Nanobody substitutions against a DUF2089 domain-containing protein

The nanobody covered a mostly helical surface of a DUF2089 domain-containing protein from Planctomycetota, where aromatic and aliphatic patches lay among charged side chains. All structures and binding effects here came from computation, with no experimental measurement.

Target sequence: MALHPLESLSVEDKEFVLRFVLASGSLKDVAQAYGVSYPTLRTRLDQLIARLNEIAAGRTPDPMAELIASMVDRGQLGTKEAMRLLTTHRQSLAQTKEEQRG

Starting nanobody: QVQLVESGGGSVQAGGSLRLSCAASGNLDRIRTFGWFRQAPGKEREGVAALRLLKASPYYADSVKGRFTVSLDNAKNTVYLQMNSLKPEDTALYYCAAPRRRGGYLPLGASQYGYWGQGTQVTVSA

Predicted complex (target, then binder):
Amino acid sequence: MALHPLESLSVEDKEFVLRFVLASGSLKDVAQAYGVSYPTLRTRLDQLIARLNEIAAGRTPDPMAELIASMVDRGQLGTKEAMRLLTTHRQSLAQTKEEQRG
Amino acid sequence: QVQLVESGGGSVQAGGSLRLSCAASGNLDRIRTFGWFRQAPGKEREGVAALRLLKASPYYADSVKGRFTVSLDNAKNTVYLQMNSLKPEDTALYYCAAPRRRGGYLPLGASQYGYWGQGTQVTVSA
Repeated sequence: MALHPLESLSVEDKEFVLRFVLASGSLKDVAQAYGVSYPTLRTRLDQLIARLNEIAAGRTPDPMAELIASMVDRGQLGTKEAMRLLTTHRQSLAQTKEEQRG
Repeated sequence: QVQLVESGGGSVQAGGSLRLSCAASGNLDRIRTFGWFRQAPGKEREGVAALRLLKASPYYADSVKGRFTVSLDNAKNTVYLQMNSLKPEDTALYYCAAPRRRGGYLPLGASQYGYWGQGTQVTVSA
């Protein structure tokens, strides 16, 4: 059974959605309440929209990174350990892409 | 509790480079974001760059994009801000910061941050 796209969001993205909705969709109110410039808030929103479009299209670009993040969210893994795993994972991906280019 | 100590500030000519360091200590297990902020005299504090530790891409203010790079040495618990092609407009007191709680949904918003360093001065001469 497929997850709703909002359920697939990171904790930080879910928090942003919550705050945006509680502000009745007002970018001005969110920017004012949290002391950020409008372009900064616009960039954050655009990144969220891009992520949601990927999820809606059925893409999970990095399942390992998502698993590691979820383990941190559940308290099963500390942030330092998660960073070590992510660094190794990303280095492995970069090496694989380099070999496929050739 | 988390302590943050910045270093590496100084004076440089326009076009020059500096690397700021932020040494983090204390209980870092729940820290997922580090931010760099700056405050010029007579201006409000503004977000410059943020590193979300579990995400691939950092956030940058438009004014520094392409010139500044934030990174982490996880073994040393040290966050860096590499500042290239410096301009006089970059002159400010630079702060390292981290959220107290689950913040980070607005990575360049200062209100998201509860742990702050003392600041290190960067001065860029024309």

Numbering ran sequentially along each chain, without an antibody numbering scheme. At the start, CDR3 lay against target F16, Y34 and their neighbours, CDR2 reached target R44, Q47, V72, M83 and L86, and CDR1 and the framework hydrogen-bonded to target T79 and K80. Every substitution was made in the nanobody, on the best design so far, called the baseline.

Trial 1. L54->Q in CDR2 was combined with S111->F in CDR3. L54 had packed against target V72, M83 and L86, while S111 only grazed target Y34. The pair was predicted to impair binding. No reliable pose emerged, so the new contacts were unknown. A polar amide may have suited that hydrophobic patch poorly, but the two effects could not be separated.

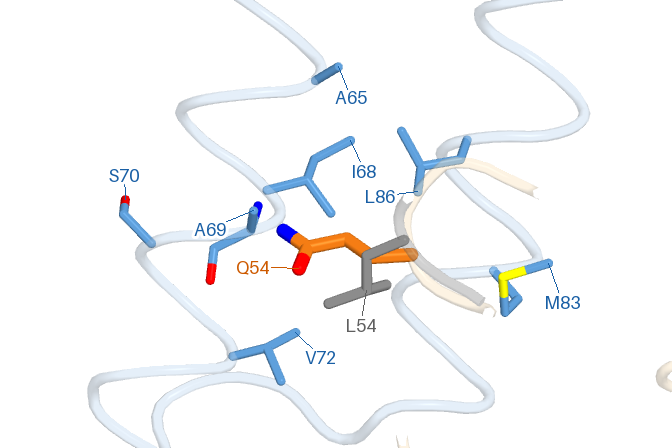
L54->Q overlaid on the baseline pose near target V72, M83 and L86, with the old side chain gray, the new one orange and target residues blue. In every panel, a dashed line is a polar contact in that particular model; the text goes by what most predictions agree on, which may be fewer bonds.

Trial 2. D29->P changed a CDR1 residue that hydrogen-bonded through its backbone to target T79 and sat near the like charge of target E81. Predicted binding was impaired, and the variant could not be placed with confidence. Proline lacks a backbone NH and restricts the chain, so it plausibly disturbed the pairing with T79.

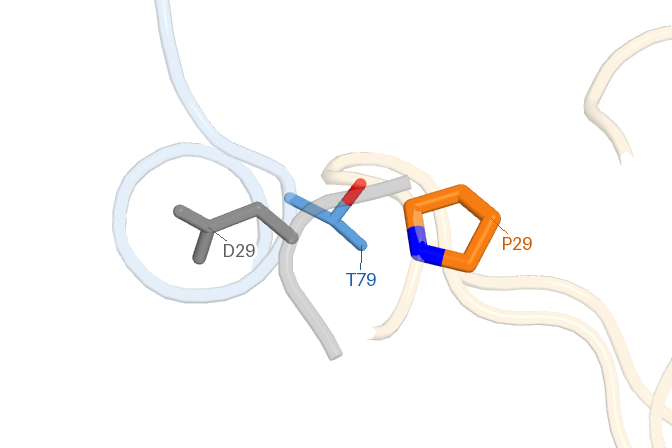
D29->P overlaid on the baseline pose beside target T79.

Trial 3. L28->G in CDR1 came with G103->F in CDR3. The old residues had only brushed target T79 and E12, respectively. Together they were predicted to impair binding, leaving no dependable pose. Such light contacts explained little, though removing one side chain and adding a bulky one could have reshaped either loop.

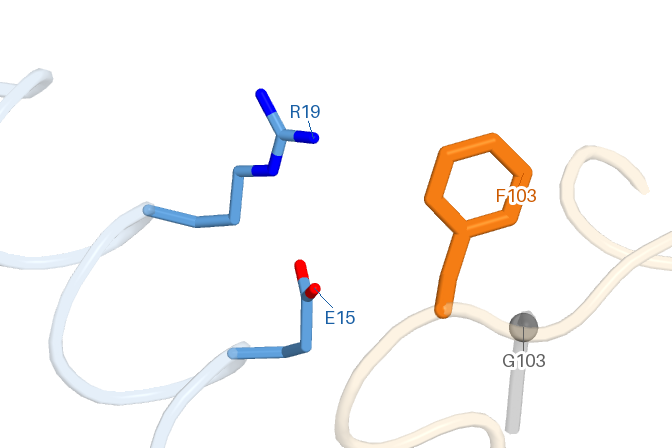
G103->F overlaid on the baseline pose near target E15 and R19.

Trial 4. G103->M and G104->L replaced adjacent CDR3 glycines, each in marginal contact with target E12. The prediction was for impaired binding, again with an uncertain pose. Two large hydrophobic side chains may have crowded this acidic spot or blocked a turn that glycine allowed.

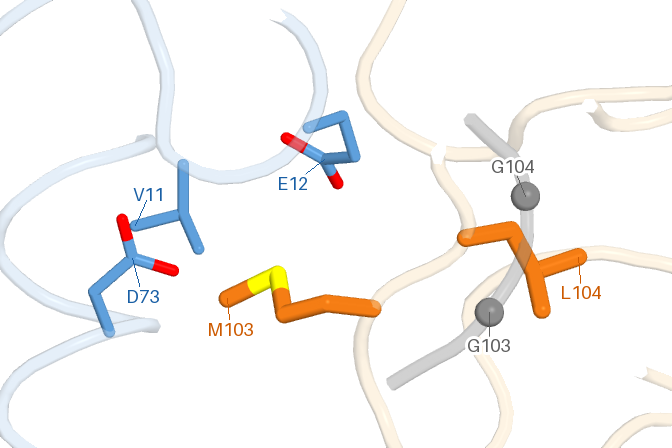
G103->M and G104->L near target V11, E12 and D73.

Trial 5. R52->Q removed a CDR2 positive charge that lay close to target R44. This was predicted to leave binding essentially unchanged, and the starting design remained the baseline. Q52 made only faint contact with target E12, while nanobody K55 gained a salt bridge to target D13. Relieving the apparent repulsion brought no net benefit.

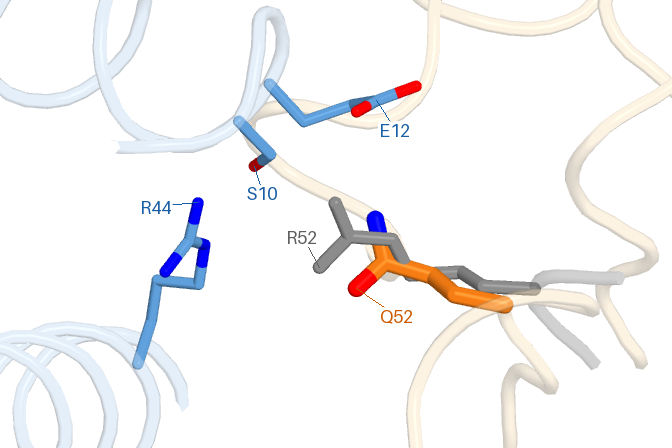
R52->Q with target S10, E12 and R44.

Trial 6. L54->S was paired with R102->S in CDR3. L54 had rested on target V72, M83 and L86, and R102 had skimmed target V11. The double substitution was predicted to impair binding and gave no trustworthy pose. As in trial 1, a polar residue faced a hydrophobic patch, although losing the arginine could also have mattered.

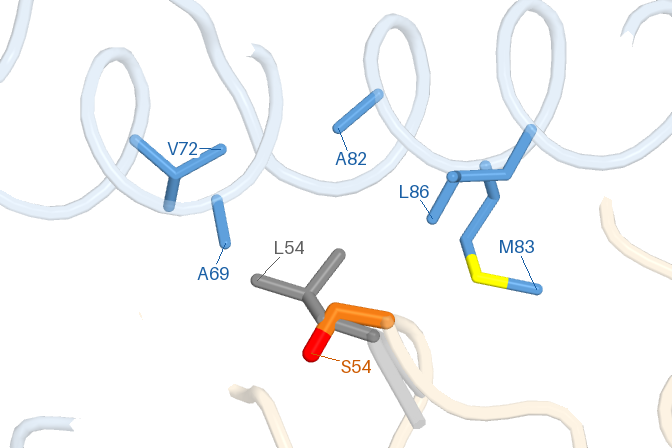
L54->S overlaid on the baseline pose among target A69, V72, A82, M83 and L86.

Trial 7. Y59->F removed the hydroxyl from a CDR2 ring that packed on target R44 and Q47 and hydrogen-bonded to Q47. It was predicted to improve binding and entered the baseline. F59 kept that packing and added target T40 and T43. Nanobody R52 took up a hydrogen bond to Q47 and K55 paired with target D13, while Y105 lost its packing on target Y34. Without its hydroxyl, the ring probably settled more easily against the threonine methyl groups.

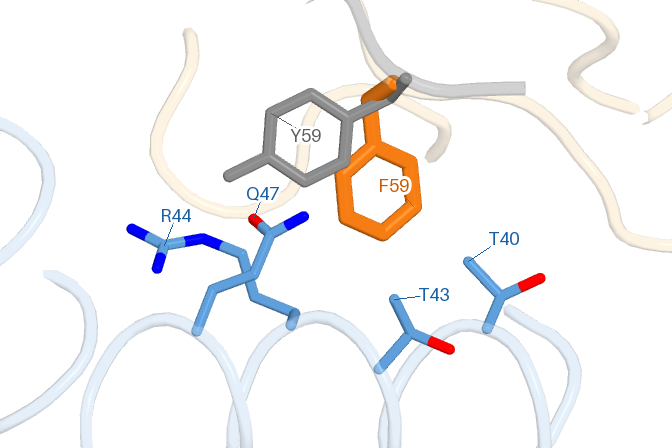
Y59->F against target T40, T43, R44 and Q47.

Trial 8. R32->H in CDR1 accompanied A56->E in CDR2. R32 had formed salt bridges with target E12 and D73, packed on target V72 and hydrogen-bonded to its backbone; A56 had hardly reached target R90. Predicted binding stayed about level, so neither was kept. H32 packed on V72 and target T79 and hydrogen-bonded to T79, perhaps offsetting the lost salt bridges. E56 formed no salt bridge with R90.

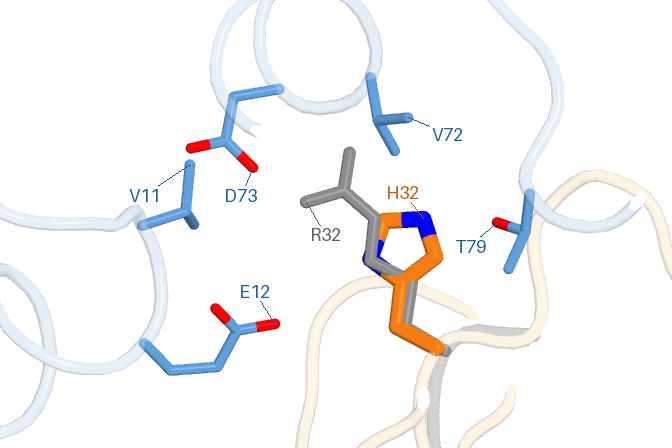
R32->H near target E12, V72, D73 and T79.

Trial 9. L54->P altered the CDR2 leucine, which in this baseline packed only on target V72. Binding was predicted to improve, and the proline was carried forward. P54 nestled against target A69, V72, A82 and L86. Nanobody R52 and K55 gained salt bridges to target D13 and E66, respectively, though several hydrogen bonds were lost. A compact nonpolar ring seemed to fit this alanine-lined patch, and may also have steadied the loop.

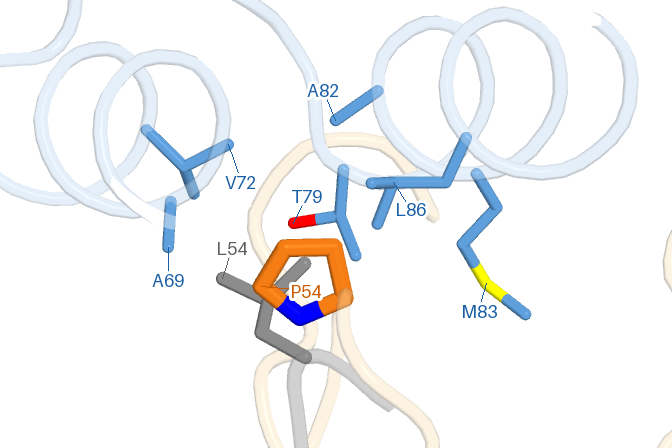
L54->P among target A69, V72, A82 and L86.

Trial 10. D29->N and R32->I were both in CDR1. D29 had packed on target G78 and made backbone hydrogen bonds with T79, while R32 had bridged to target E12 and D73 and leaned on V72. The combination was predicted to impair binding. N29 preserved the aspartate's contacts and added a hydrogen bond to the target K80 backbone, but I32 only grazed E12, V72 and T79. Uncompensated loss of the salt bridges was one possible cause.

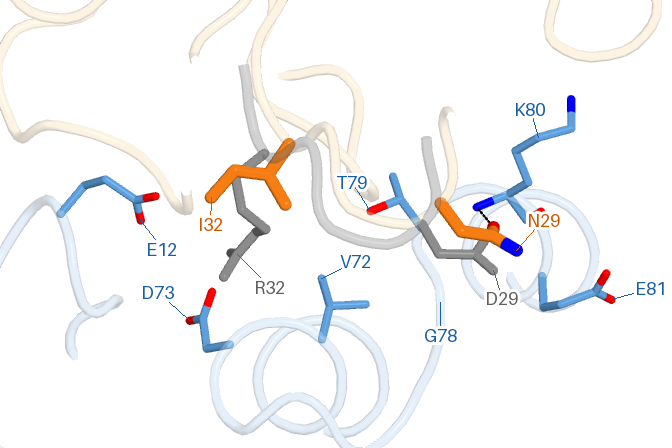
D29->N and R32->I near target E12, D73, T79 and K80.

Trial 11. R32->V in CDR1 was tried with G104->P in CDR3. R32 still had its salt bridges to target E12 and D73 and its packing on V72, and G104 lay at the edge of E12. This pair was predicted to improve binding, and both joined the baseline. V32 lightly touched target E12, V72 and T79, and P104 remained marginal to E12, so the contacts did not explain the gain. Proline may have stiffened CDR3 usefully, but neither substitution was tested alone. The R32 salt bridges were evidently dispensable in this combination.

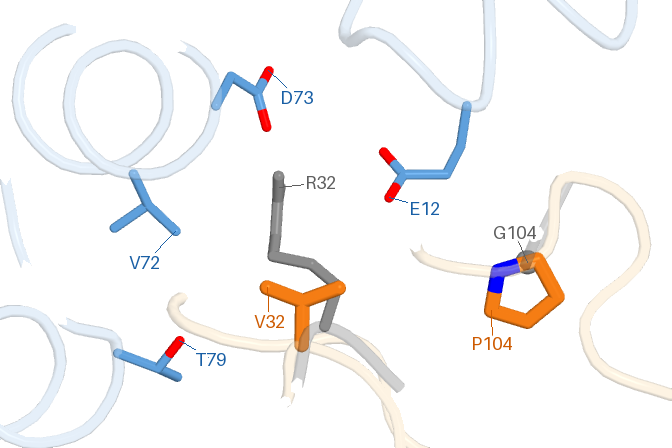
R32->V and G104->P with target E12, V72, D73 and T79.

Trial 12. G103->N and P107->D both lay in CDR3. The G103 backbone had hydrogen-bonded to target E12, and P107 had brushed target R44. They were predicted to impair binding severely. D107 did form a salt bridge with R44, but N103 made only glancing contact with target V11 and E12, and nanobody Y105 lost its hydrogen bond to target Y34. Replacing both a glycine and a proline may have distorted the loop beyond what an ion pair could repay.

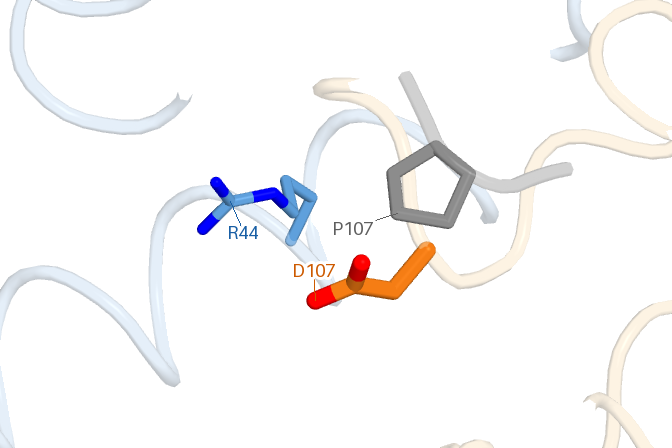
P107->D beside target R44.

Trial 13. G103->N was then made alone, at the glycine whose backbone bonded to target E12. Here too, predicted binding was greatly impaired. N103 packed on E12 and hydrogen-bonded to it, but the backbone bond was gone, as was the salt bridge from nanobody R52 to target D13. This substitution could therefore have accounted for the previous loss. The loop probably needed glycine's small size or unusual backbone freedom here.

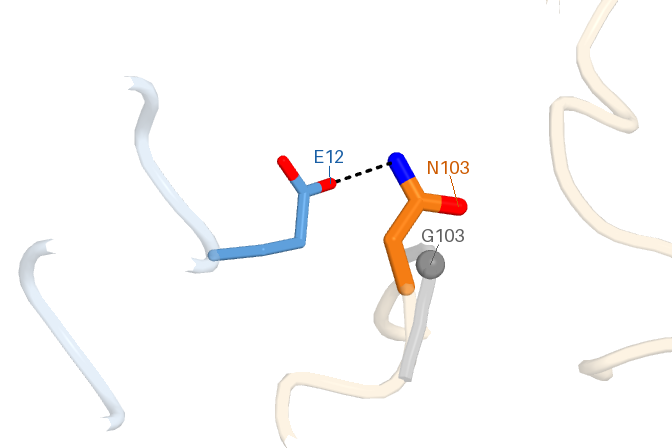
G103->N beside target E12.

Trial 14. L106->I and S111->I changed two CDR3 residues near target Y34. L106 had packed on it and on target F16, whereas S111 scarcely reached it. The substitutions were predicted to improve binding and were both retained. I106 added target V36 and L41 to the leucine's contacts, and I111 packed on Y34. CDR2 contacts also shifted, with nanobody R52 gaining a hydrogen bond to target S10 and P54 leaving target V72. Fuller coverage of the hydrophobic patch around Y34 was the likely benefit, though each isoleucine's share was unknown.

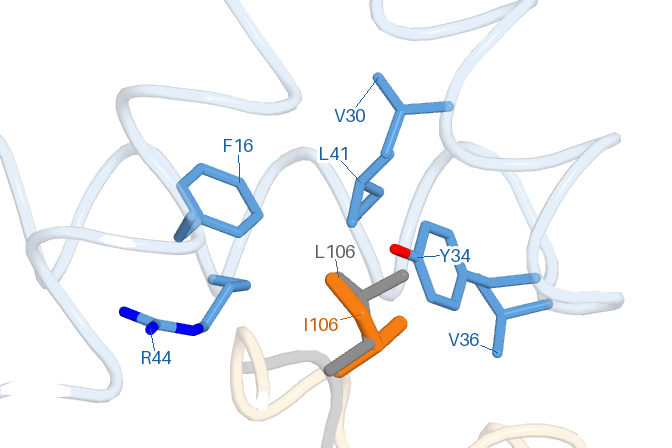
L106->I among target F16, Y34, V36 and L41.

Trial 15. K55->R in CDR2 came with G103->E in CDR3. K55 had packed on target A65, paired with E66 and made a backbone hydrogen bond to R90; G103 now lightly touched target E12 and E15. The predicted result was a large impairment of binding. R55 kept the A65 and E66 contacts and bonded to the A65 backbone, but lost the R90 bond. E103 put a negative charge beside E12, and nanobody R102 came off target V11. Given trial 13, replacing the glycine was the stronger suspect, perhaps aggravated by repulsion.

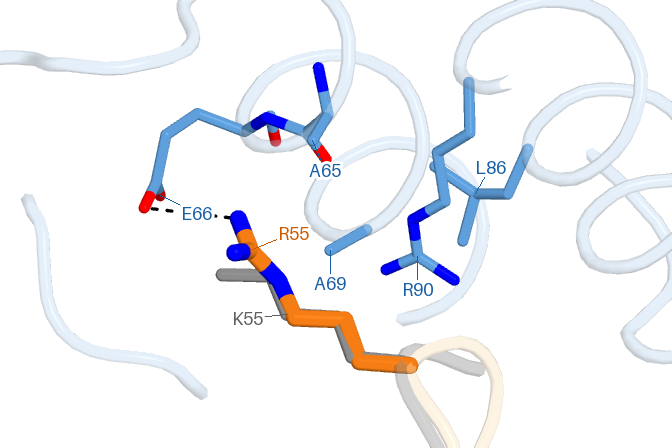
K55->R near target A65, E66 and R90.

Trial 16. D29->N on its own neutralized the CDR1 aspartate, which sat near target E81 and made backbone hydrogen bonds with T79. No appreciable change in binding was predicted, and D29 stayed. N29 kept the T79 bonds, packed on target G78 and bonded to the K80 backbone. Backbone pairing apparently mattered more than charge here. This also pointed toward R32->I as the liability in trial 10, although the baselines differed.

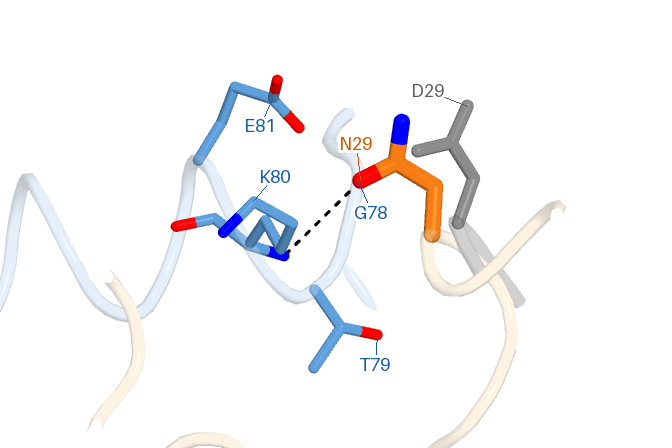
D29->N with target G78, T79, K80 and E81.

Trial 17. R102->K and I106->L were conservative CDR3 substitutions. R102 had packed on target V11 and formed salt bridges with E12 and D73, while I106 had covered target F16, Y34, V36 and L41. Jointly they were predicted to impair binding. K102 held no stable contact, L106 lost V36, and nanobody F59 left target T40 and T43. Arginine's broad guanidinium group may have spanned the two acids better than lysine could, but the leucine might have contributed too.

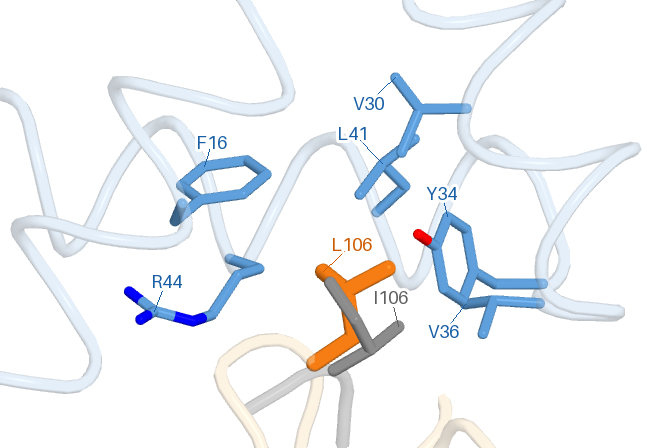
I106->L among target F16, Y34, V36 and L41.

Trial 18. I111->F enlarged the CDR3 side chain resting on target Y34. Binding was predicted to be much the same, so isoleucine remained. F111 packed on target A33 as well as Y34, and nanobody P54 regained target V72. The site appeared to accept either hydrophobic shape, which made L54->Q the likelier problem in trial 1, albeit on another baseline.

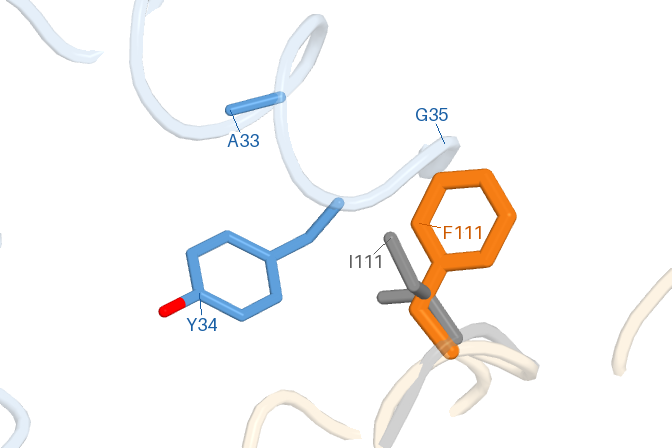
I111->F beside target A33 and Y34.

Trial 19. R52->L and P54->L were both in CDR2. R52 had hydrogen-bonded to target S10 and paired with D13 while near R44; P54 had packed on target A69, A82 and L86. The two were predicted to impair binding. L52 found no lasting partner, and L54 traded A82 for target V72 and a backbone hydrogen bond to R90. Nanobody K55 lost target A65 and E66. Undoing the favorable proline probably contributed, and the lost R52 contacts may have added to the cost.

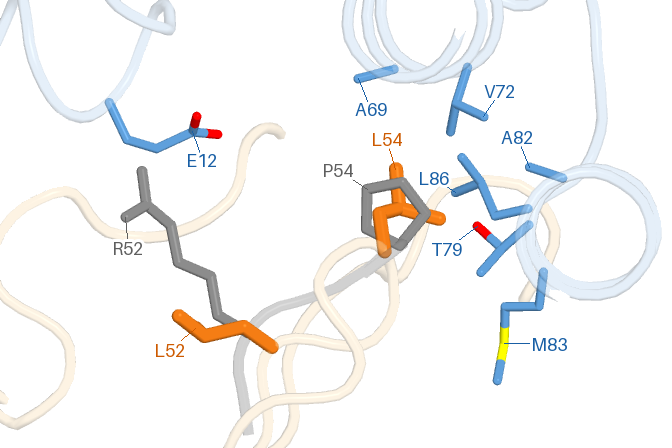
R52->L and P54->L near target E12, A69, V72, A82 and L86.

The best design overall came from trial 14 and carried R32->V, L54->P, Y59->F, G104->P, L106->I and S111->I. It was predicted to improve binding greatly over the start, with a confidently modelled interface.

Final nanobody: QVQLVESGGGSVQAGGSLRLSCAASGNLDRIVTFGWFRQAPGKEREGVAALRLPKASPFYADSVKGRFTVSLDNAKNTVYLQMNSLKPEDTALYYCAAPRRRGPYIPLGAIQYGYWGQGTQVTVSA

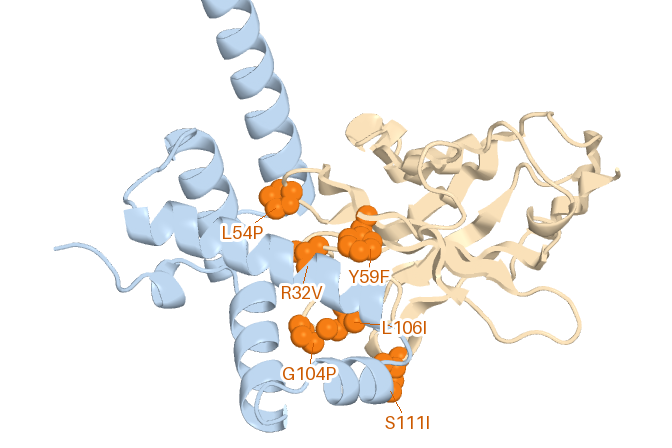
The whole final complex, with the target pale blue, the nanobody pale orange and side chains that differ from the start as orange spheres.

For this target, the predictions favored well-fitted nonpolar side chains on separate patches. In CDR3, I106 covered target F16, Y34, V36 and L41, and either isoleucine or phenylalanine at 111 rested on Y34. In the final model, P104 also packed on target E15, F16, R19 and Y34, with Y105 and P107 against R44. In CDR2, proline at 54 suited target A69, A82 and L86, and phenylalanine at 59 suited target T40 and T43.

Polar contacts surrounded these patches. Nanobody R102 paired with target E12 and D73, R52 with D13 and K55 with E66, although the value of each was not isolated. Nanobody D29 and I31 made backbone hydrogen bonds to target T79, while framework N74 and N77 held target K80.

The predictions argued for keeping glycine at 103 and avoiding proline at 29, and, less directly, against polar residues at 54 or lysine at 102. An added salt bridge or hydrogen bond was not enough by itself, and the favored designs appeared to be those whose loops kept their fit to the surface.